Engineer: This site is a long helical surface where greasy side chains lie between charged and polar ones, so a binder has to cover the first kind while accommodating the second. The target is a WXG100 family type VII secretion target from Actinoplanes, possibly one domain of it, and the binder is a 67-residue minibinder.

Target: MPEEMSSTKFRVAMDEFAAAIGVVETQSRIVHESLAGISRDFRSVSTLWQSPAAMTFEPLRTEYQRSADDLDDVLAGILHRMRITYQNYLDAERKAVQNLTAQGGNA

Starting binder: MTKPIIAALRSFLSRFLRVFKRLIDRSDDDETKSVFIRMAERLAEELKKLIRSLADRDDDDDDDDDD

In silico complex, binder last:
């Protein structure tokens, strides 16, 4: 059925987009946890920072932490926009269907 | 939409690798260098996985609209 195939194609595409959001969510969480693990590893290295070189390492550790915070913020924003985009596609499809039925005829 | 995100993630990867390079260069002992190298490798692996996940989902090619 052509209409059923078109509706099925839209449903399949939306299912694939939802799956992509899920993959990005999972990978973003793993990146966040990796950033946190690295922060923890800096603490395990902190006994090595008792040396005179510790003064040169601390600014770099701070720069890492700021970059990690920036990336975490970007990842959260990416997921937010993907979820919004997904909802916009659902809303546009729902409105298109409603407009066809509300006009009382097939155009 | 994914292309600007991929570019931003690659920029972060470059920023992180630069920080770790400086940490490694300033390290005098092999144990400390190894820790920073492993940190860099772990983070690079996870960022590359995320980038590849976005590229694999890629719908920015020509949609196969019948119309």
């Amino acid at each position: 059925m052509p209409e059923e195939m078109s509706s099925t194609k839209f449903r399949v595409a939306m299912d694939e987009f939802a799956a992509a959001i899920g993959v990005v969510e999972t990978q973003s969480r793993i990146v966040h946890e990796s950033l946190a693990g690295i922060s923890r590893d800096f603490r395990s290295v902190s006994t090595l920072w008792q040396s005179p070189a510790a003064m040169t390492f601390e600014p770099l550790r701070t720069e890492y932490q700021r970059s990690a915070d920036d990336l975490d913020d970007v990842l959260a924003g990416i997921l937010h926009r993907m979820r919004i985009t997904y909802q916009n596609y659902l809303d546009a499809e729902r409105k298109a269907v409603q407009n066809l039925t509300a006009q009382g005829g097939n155009a | 939409m994914t292309k600007p995100i991929i570019a931003a993630l690659r920029s972060f990867l470059s920023r992180f690798l630069r920080v770790f390079k400086r940490l490694i260069d300033r390290s005098d002992d092999d144990e400390t260098k190894s820790v920073f190298i492993r940190m860099a490798e772990r983070l690079a692996e996870e960022l590359k996985k995320l980038i590849r996940s976005l590229a694999d989902r890629d719908d920015d090619d020509d949609d196969d609209d019948d119309d």

Analyst: All structures and binding effects here are computed, not measured in a laboratory. The binder lays two helices along the site. Each variant edits the incumbent, the best binder so far, and is compared with it.

Engineer: Does F12Q with E31L favour binding or disfavour it?

Analyst: It strongly disfavours it, by prediction. On binder helix 1, F12 rests against target D70, L71 and V74; glutamine keeps only the last two. Position 31, on helix 2, has no steady contact either way. A polar amide probably suits that greasy patch poorly, though E31L could contribute.

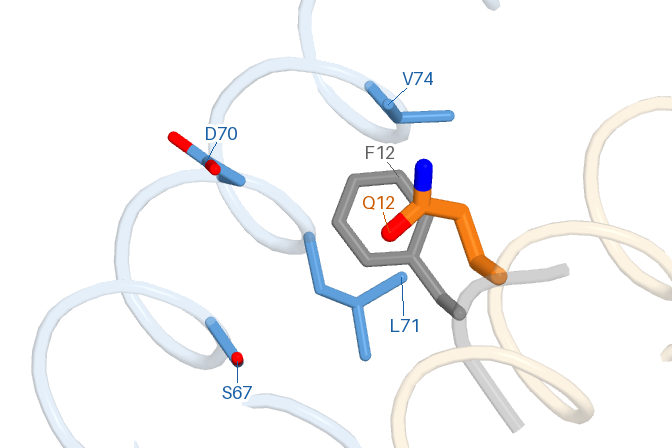
F12Q beside target D70, L71 and V74, with the old side chain gray, the new one orange and target residues blue. These views use one predicted model apiece and draw its polar contacts as dashes; the discussion ignores those that don't recur across predictions.

Engineer: If R42Q and L43T were made, would binding suffer?

Analyst: Yes, predicted binding suffers badly, and the binder has no reliable placement. On helix 2, R42 forms a salt bridge with target D41, while L43 covers target L35 and I38. Glutamine lacks the charge and threonine is shorter and more polar, so either could be responsible.

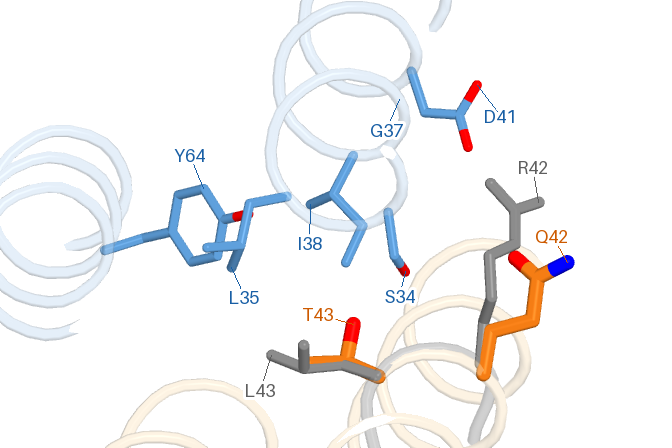
L43T and R42Q, laid onto the earlier design's pose, near target L35, I38 and D41.

Engineer: Is the binder worse after R26D and M39L?

Analyst: Yes, it is predicted to bind far worse, with no dependable docking. Binder R26 leans on target F57, and M39 lies across target I38, D41 and F42. Aspartate shortens the first side chain and reverses its charge; branched leucine may fit less well than flexible methionine.

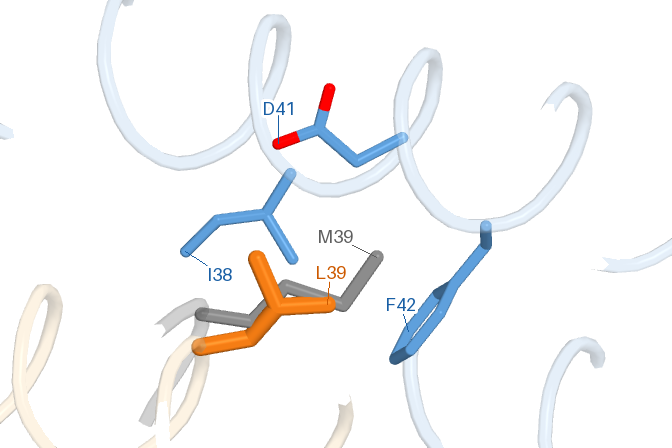
M39L near target I38, D41 and F42.

Engineer: Tell me whether F12L with E46P affects binding.

Analyst: It seems to: predicted binding improves, and both edits enter the incumbent. Binder L12 keeps target D70, L71 and V74 and adds S67. On helix 2, P46 meets target I30 and V31 as glutamate did, but without a charge against those hydrocarbons. Binder L9 also reaches target V74, and binder R42 gains a backbone hydrogen bond with target S34. A closer fit may outweigh proline's usual strain on a helix, but neither edit can be credited alone.

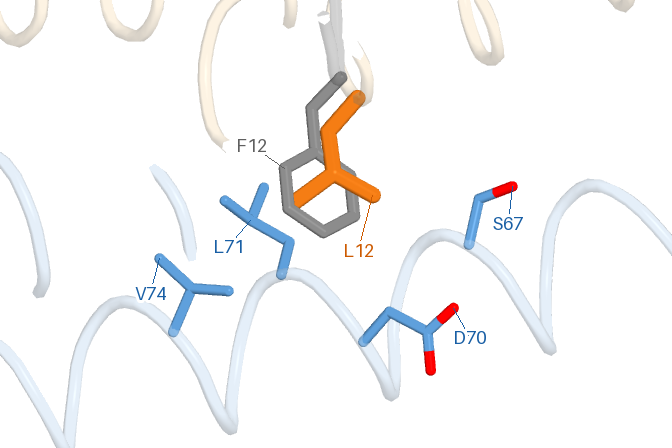
F12L among target S67, D70, L71 and V74.

Engineer: Would you label F20Q with R42I a gain, a loss or neutral?

Analyst: A large predicted loss, leaving the binding mode uncertain. The ring of binder F20, on helix 1, sits against target I38 and Y64, where an amide is probably a poor substitute. Isoleucine at 42 removes the charge repelled by target R40, but also the one that pairs with target D41.

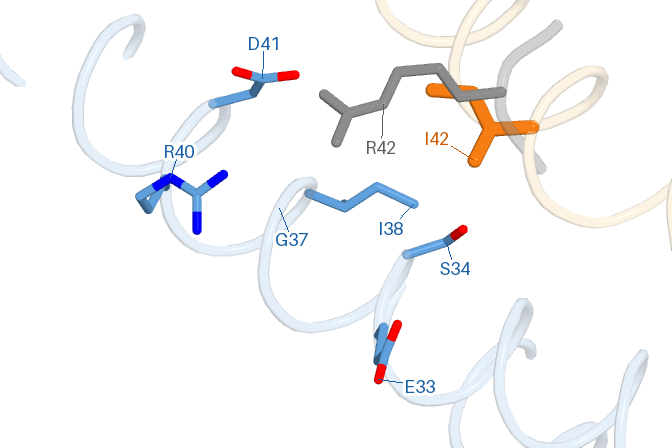
R42I near target S34, G37, R40 and D41.

Engineer: What happens to binding with L12P and R26K?

Analyst: It likely falls sharply. Of binder L12's target partners, proline keeps only L71, and binder R15 loses its hydrogen bond to target S67, suggesting that helix 1 is distorted. K26 keeps the positive charge and target L60 but trades target F57 for T56.

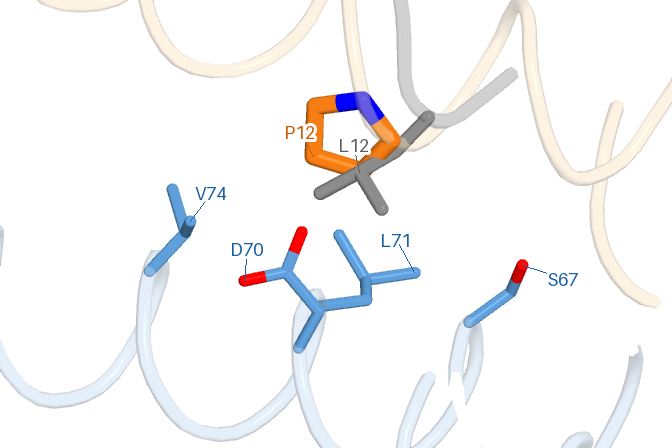
L12P beside target S67, D70, L71 and V74.

Engineer: Do F20V and K49N favour binding or disfavour it?

Analyst: They heavily disfavour it in the prediction, which yields no trustworthy arrangement. Valine is hydrophobic but probably too short to span target I38 and Y64 as binder F20 does. Asparagine also shortens binder K49, which lies against target Q27 from helix 2.

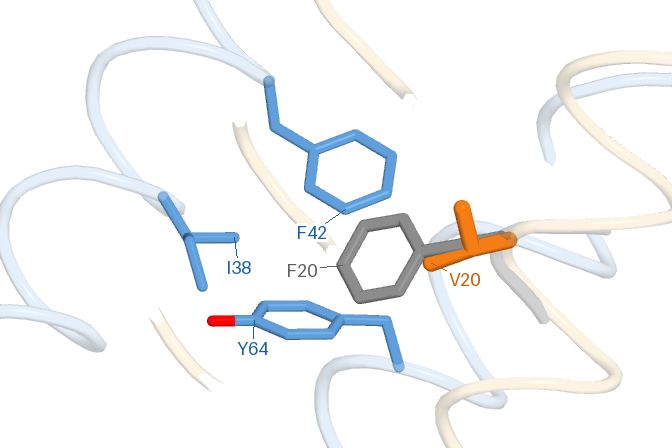
F20V near target I38, F42 and Y64.

Engineer: Would binding suffer with F20I and R22Q?

Analyst: Yes, it is expected to suffer greatly, and the binder's position becomes unclear. Isoleucine offers no flat ring for target I38 and Y64. Binder R22 touches target L60 and forms a salt bridge with target E63, which neutral glutamine cannot reproduce.

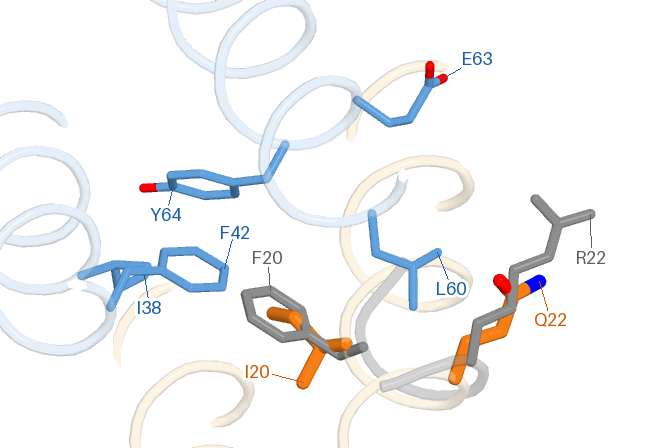
R22Q and F20I near target I38, L60, E63 and Y64.

Engineer: Is the binder worse than the incumbent after F20Y and L43K?

Analyst: Yes, far worse by prediction, with no convincing complex. Tyrosine keeps the ring at 20 but adds a hydroxyl that needs room and a partner. Lysine brings a charge to where binder L43 covers target L35 and I38. That alone might suffice, so this says little about tyrosine.

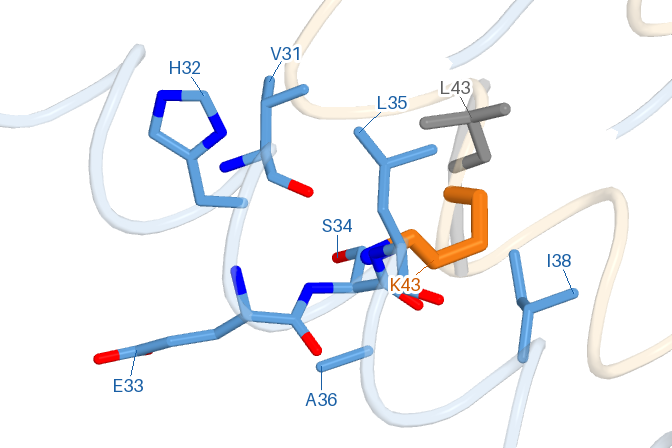
L43K, laid onto the earlier design's pose, near target V31, L35 and I38.

Engineer: Tell me whether R15D with R26V changes binding.

Analyst: It seems to: modelled binding weakens greatly. On helix 1, binder R15 hydrogen-bonds to target S67 and pairs with target D70. Aspartate only grazes S67 and presumably repels D70. V26 keeps target F57 but exchanges L60 for T56. The charge reversal is the readier explanation, although it is not isolated.

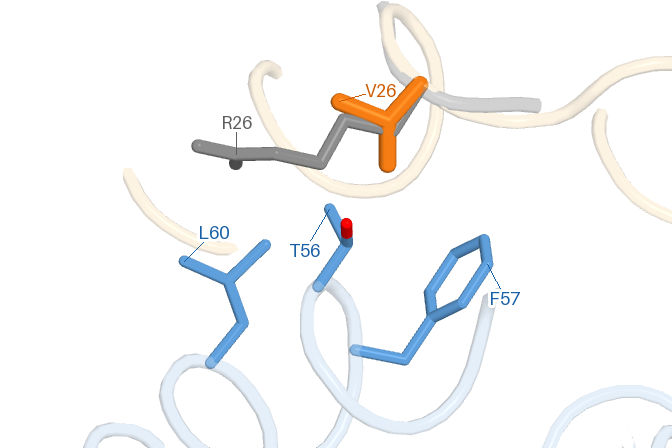
R26V beside target T56, F57 and L60.

Engineer: Gain, loss or neutral for F16Y with L43M?

Analyst: A large computed loss. Binder F16, on helix 1, nestles among target L35, Y64, S67, A68 and L71. Tyrosine hydrogen-bonds to the target backbone at S67 and A68 but gives up its snug contact with L35, Y64 and A68. M43 retains target L35 and I38. The new hydrogen bonds apparently do not repay the lost packing, though methionine may have its own cost.

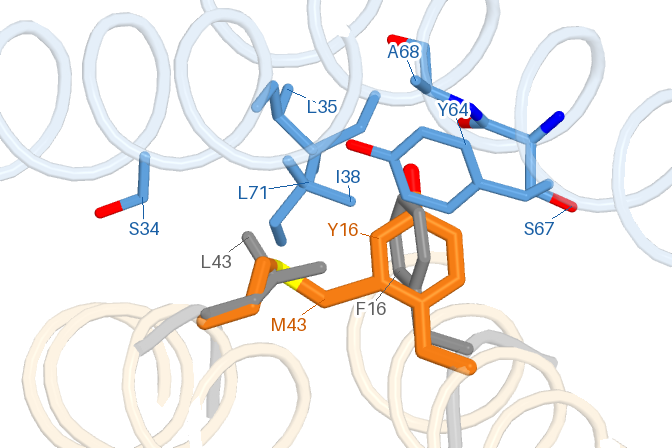
F16Y and L43M among target L35, I38, Y64, S67, A68 and L71.

Engineer: What happens to binding with F20L and P46Y?

Analyst: It likely drops steeply, and no placement is credible. Leucine stays greasy but lacks the broad face that binder F20 presents to target I38 and Y64. Tyrosine may also be too bulky where compact P46 meets target I30 and V31.

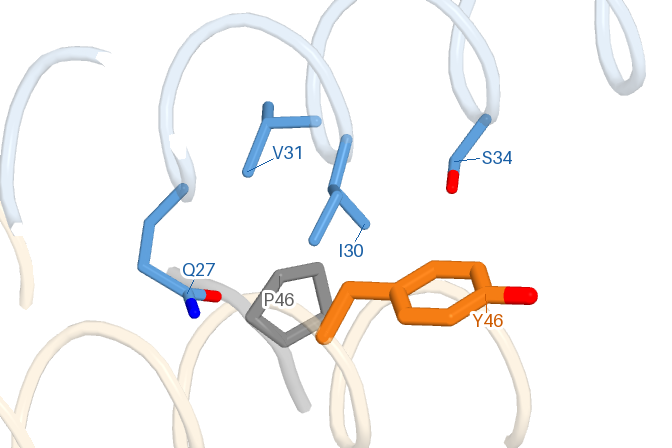
P46Y near target Q27, I30, V31 and S34.

Engineer: Does P46F with R57T favour binding or disfavour it?

Analyst: The prediction strongly disfavours it. Binder F46 keeps target I30 but swaps V31 for S34, and T57, late in helix 2, hardly reaches target A20, which arginine contacted. Farther off, binder V35 loses target V45, and binder F36 loses target W49 and F57. The larger ring may lever helix 2 away, though the shortened 57 could matter too.

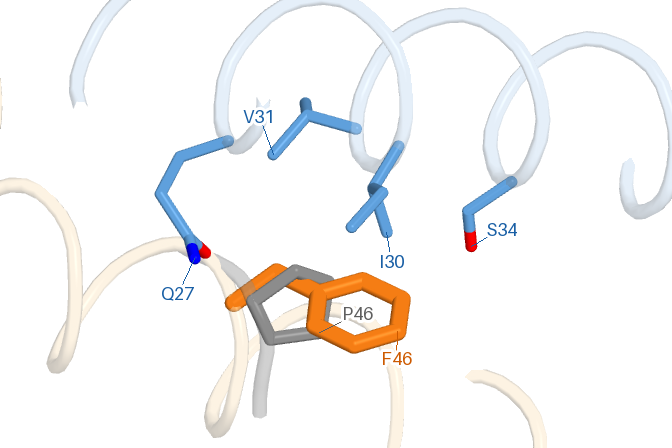
P46F beside target I30, V31 and S34.

Engineer: If S27G and L43K were made, would binding suffer?

Analyst: Yes, severely in the model, with no well-defined docking. Binder S27, in the loop, only brushes target F57, so glycine removes little contact, though it may loosen the turn. With lysine at 43 again accompanying a large loss, a charge against target L35 and I38 is the likelier cause.

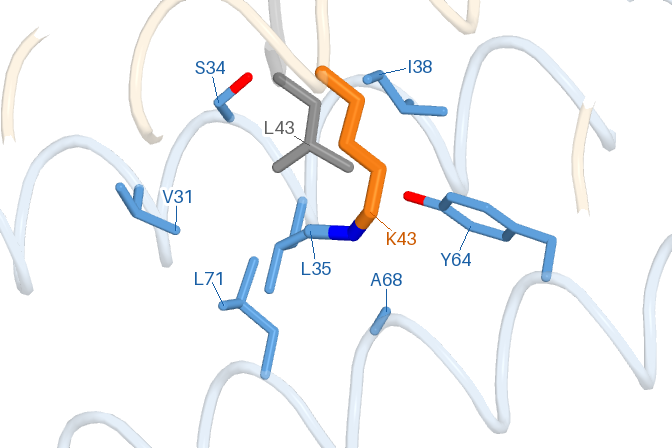
L43K near target L35, I38 and Y64.

Engineer: Is the binder worse after L23K and L47K?

Analyst: Yes, it is expected to bind much worse, and its orientation is unresolved. L23 on helix 1 fits among target F42, F57 and L60, while L47 on helix 2 meets target L71. Both edits put a charge against hydrophobic side chains, probably shedding water with nothing gained in return.

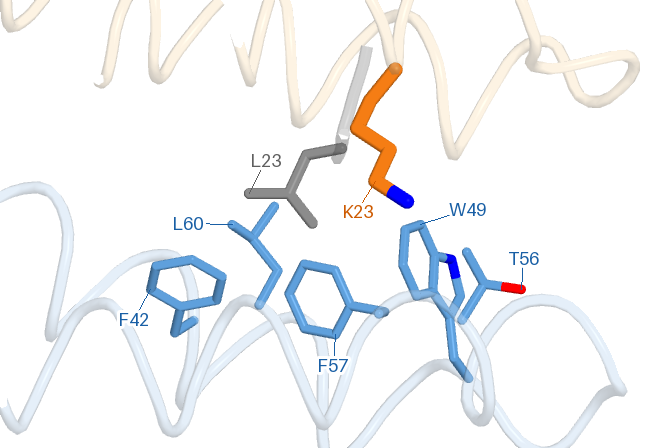
L23K near target F42, F57 and L60.

Engineer: Tell me whether L12G with F36Y affects binding.

Analyst: It seems to: predicted binding weakens drastically, without a reliable complex. Glycine removes the side chain covering target S67, D70, L71 and V74, and tends to destabilise a helix. Binder F36, on helix 2, meets target W49 and F57; a hydroxyl may be unwelcome among those rings, but glycine could explain the whole loss.

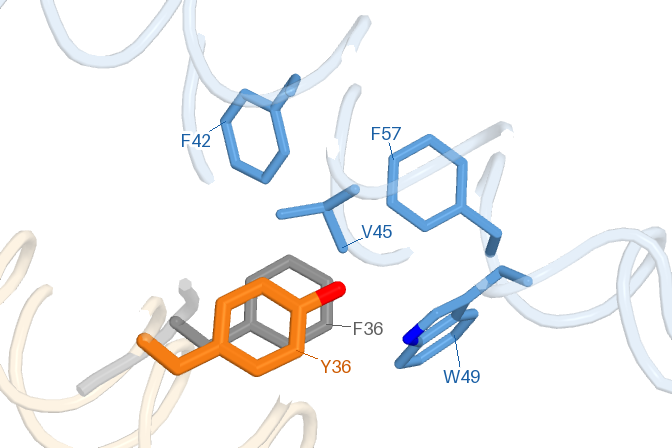
F36Y near target F42, V45, W49 and F57.

Engineer: How would you label I5D with V19I?

Analyst: A predicted gain, and both edits join the incumbent. Early in helix 1, binder I5 touches target I78 and R81; aspartate keeps I78 and forms a salt bridge with R81. The slightly larger I19 keeps target E63 and trades L60 for Y64, while binder L50 gains target L75. Charge pairing and fuller packing are both plausible reasons, and their shares are unknown.

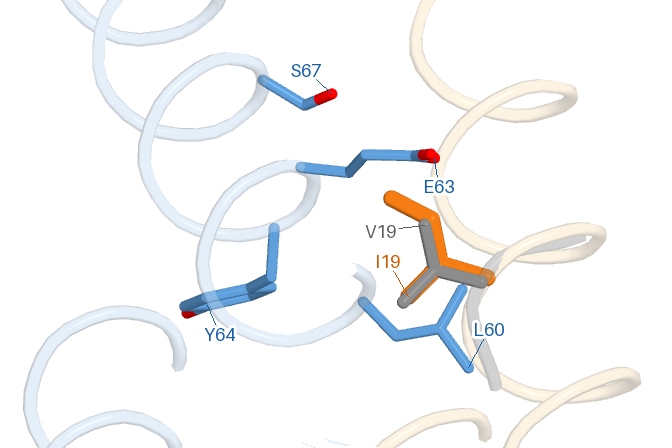
V19I beside target L60, E63 and Y64.

Engineer: What happens to binding with F20M and M39V?

Analyst: It likely goes far down. Binder M20 touches target F42 instead of I38 and Y64, and binder R26 loses a hydrogen bond to the backbone of target T56. V39 still meets target I38, D41 and F42. The changed contacts point towards the missing ring, although the smaller valine may contribute.

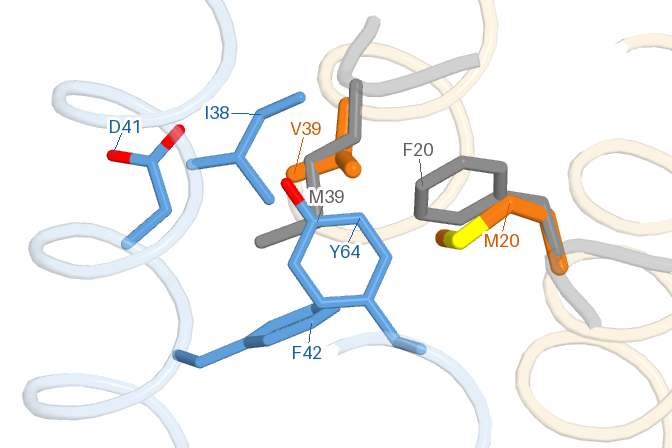
M39V and F20M among target I38, D41, F42 and Y64.

Engineer: Which design is best overall?

Analyst: The one carrying I5D, F12L, V19I and E46P. It is predicted to bind far better than the start, with a confidently modelled interface.

Final binder: MTKPDIAALRSLLSRFLRIFKRLIDRSDDDETKSVFIRMAERLAEPLKKLIRSLADRDDDDDDDDDD

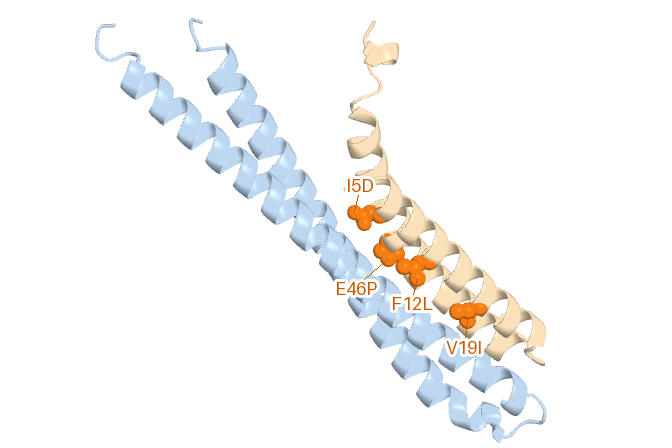
The whole final complex, with the target pale blue, the binder pale orange and side chains that differ from the start as orange spheres.

Engineer: What does this target want from a binder?

Analyst: The predictions favour a well-fitted hydrophobic strip with charges at its margins, though edits always came in pairs, so each preference is an inference. On binder helix 1, they favour leucine at 12 against target L71 and V74, phenylalanine at 16 among target L35, Y64 and L71, and isoleucine at 19 by target Y64. They also favour phenylalanine at 20 against target I38 and Y64, where every replacement accompanied a large loss, and leucine at 23 among target F42, F57 and L60.

On helix 2, they favour retaining F36, M39, L43 and L47, with compact proline at 46 against target I30 and V31. At the margins, they favour binder D5 opposite target R81, binder R15 opposite target D70, and keeping the binder's arginines at 22, 26 and 42.

They disfavour charged or polar groups within the hydrophobic strip, glycine or proline at 12, large rings at 46, and trading close packing at 16 for hydrogen bonds. Greasiness alone appears insufficient: the side chain also needs the shape that fits its place.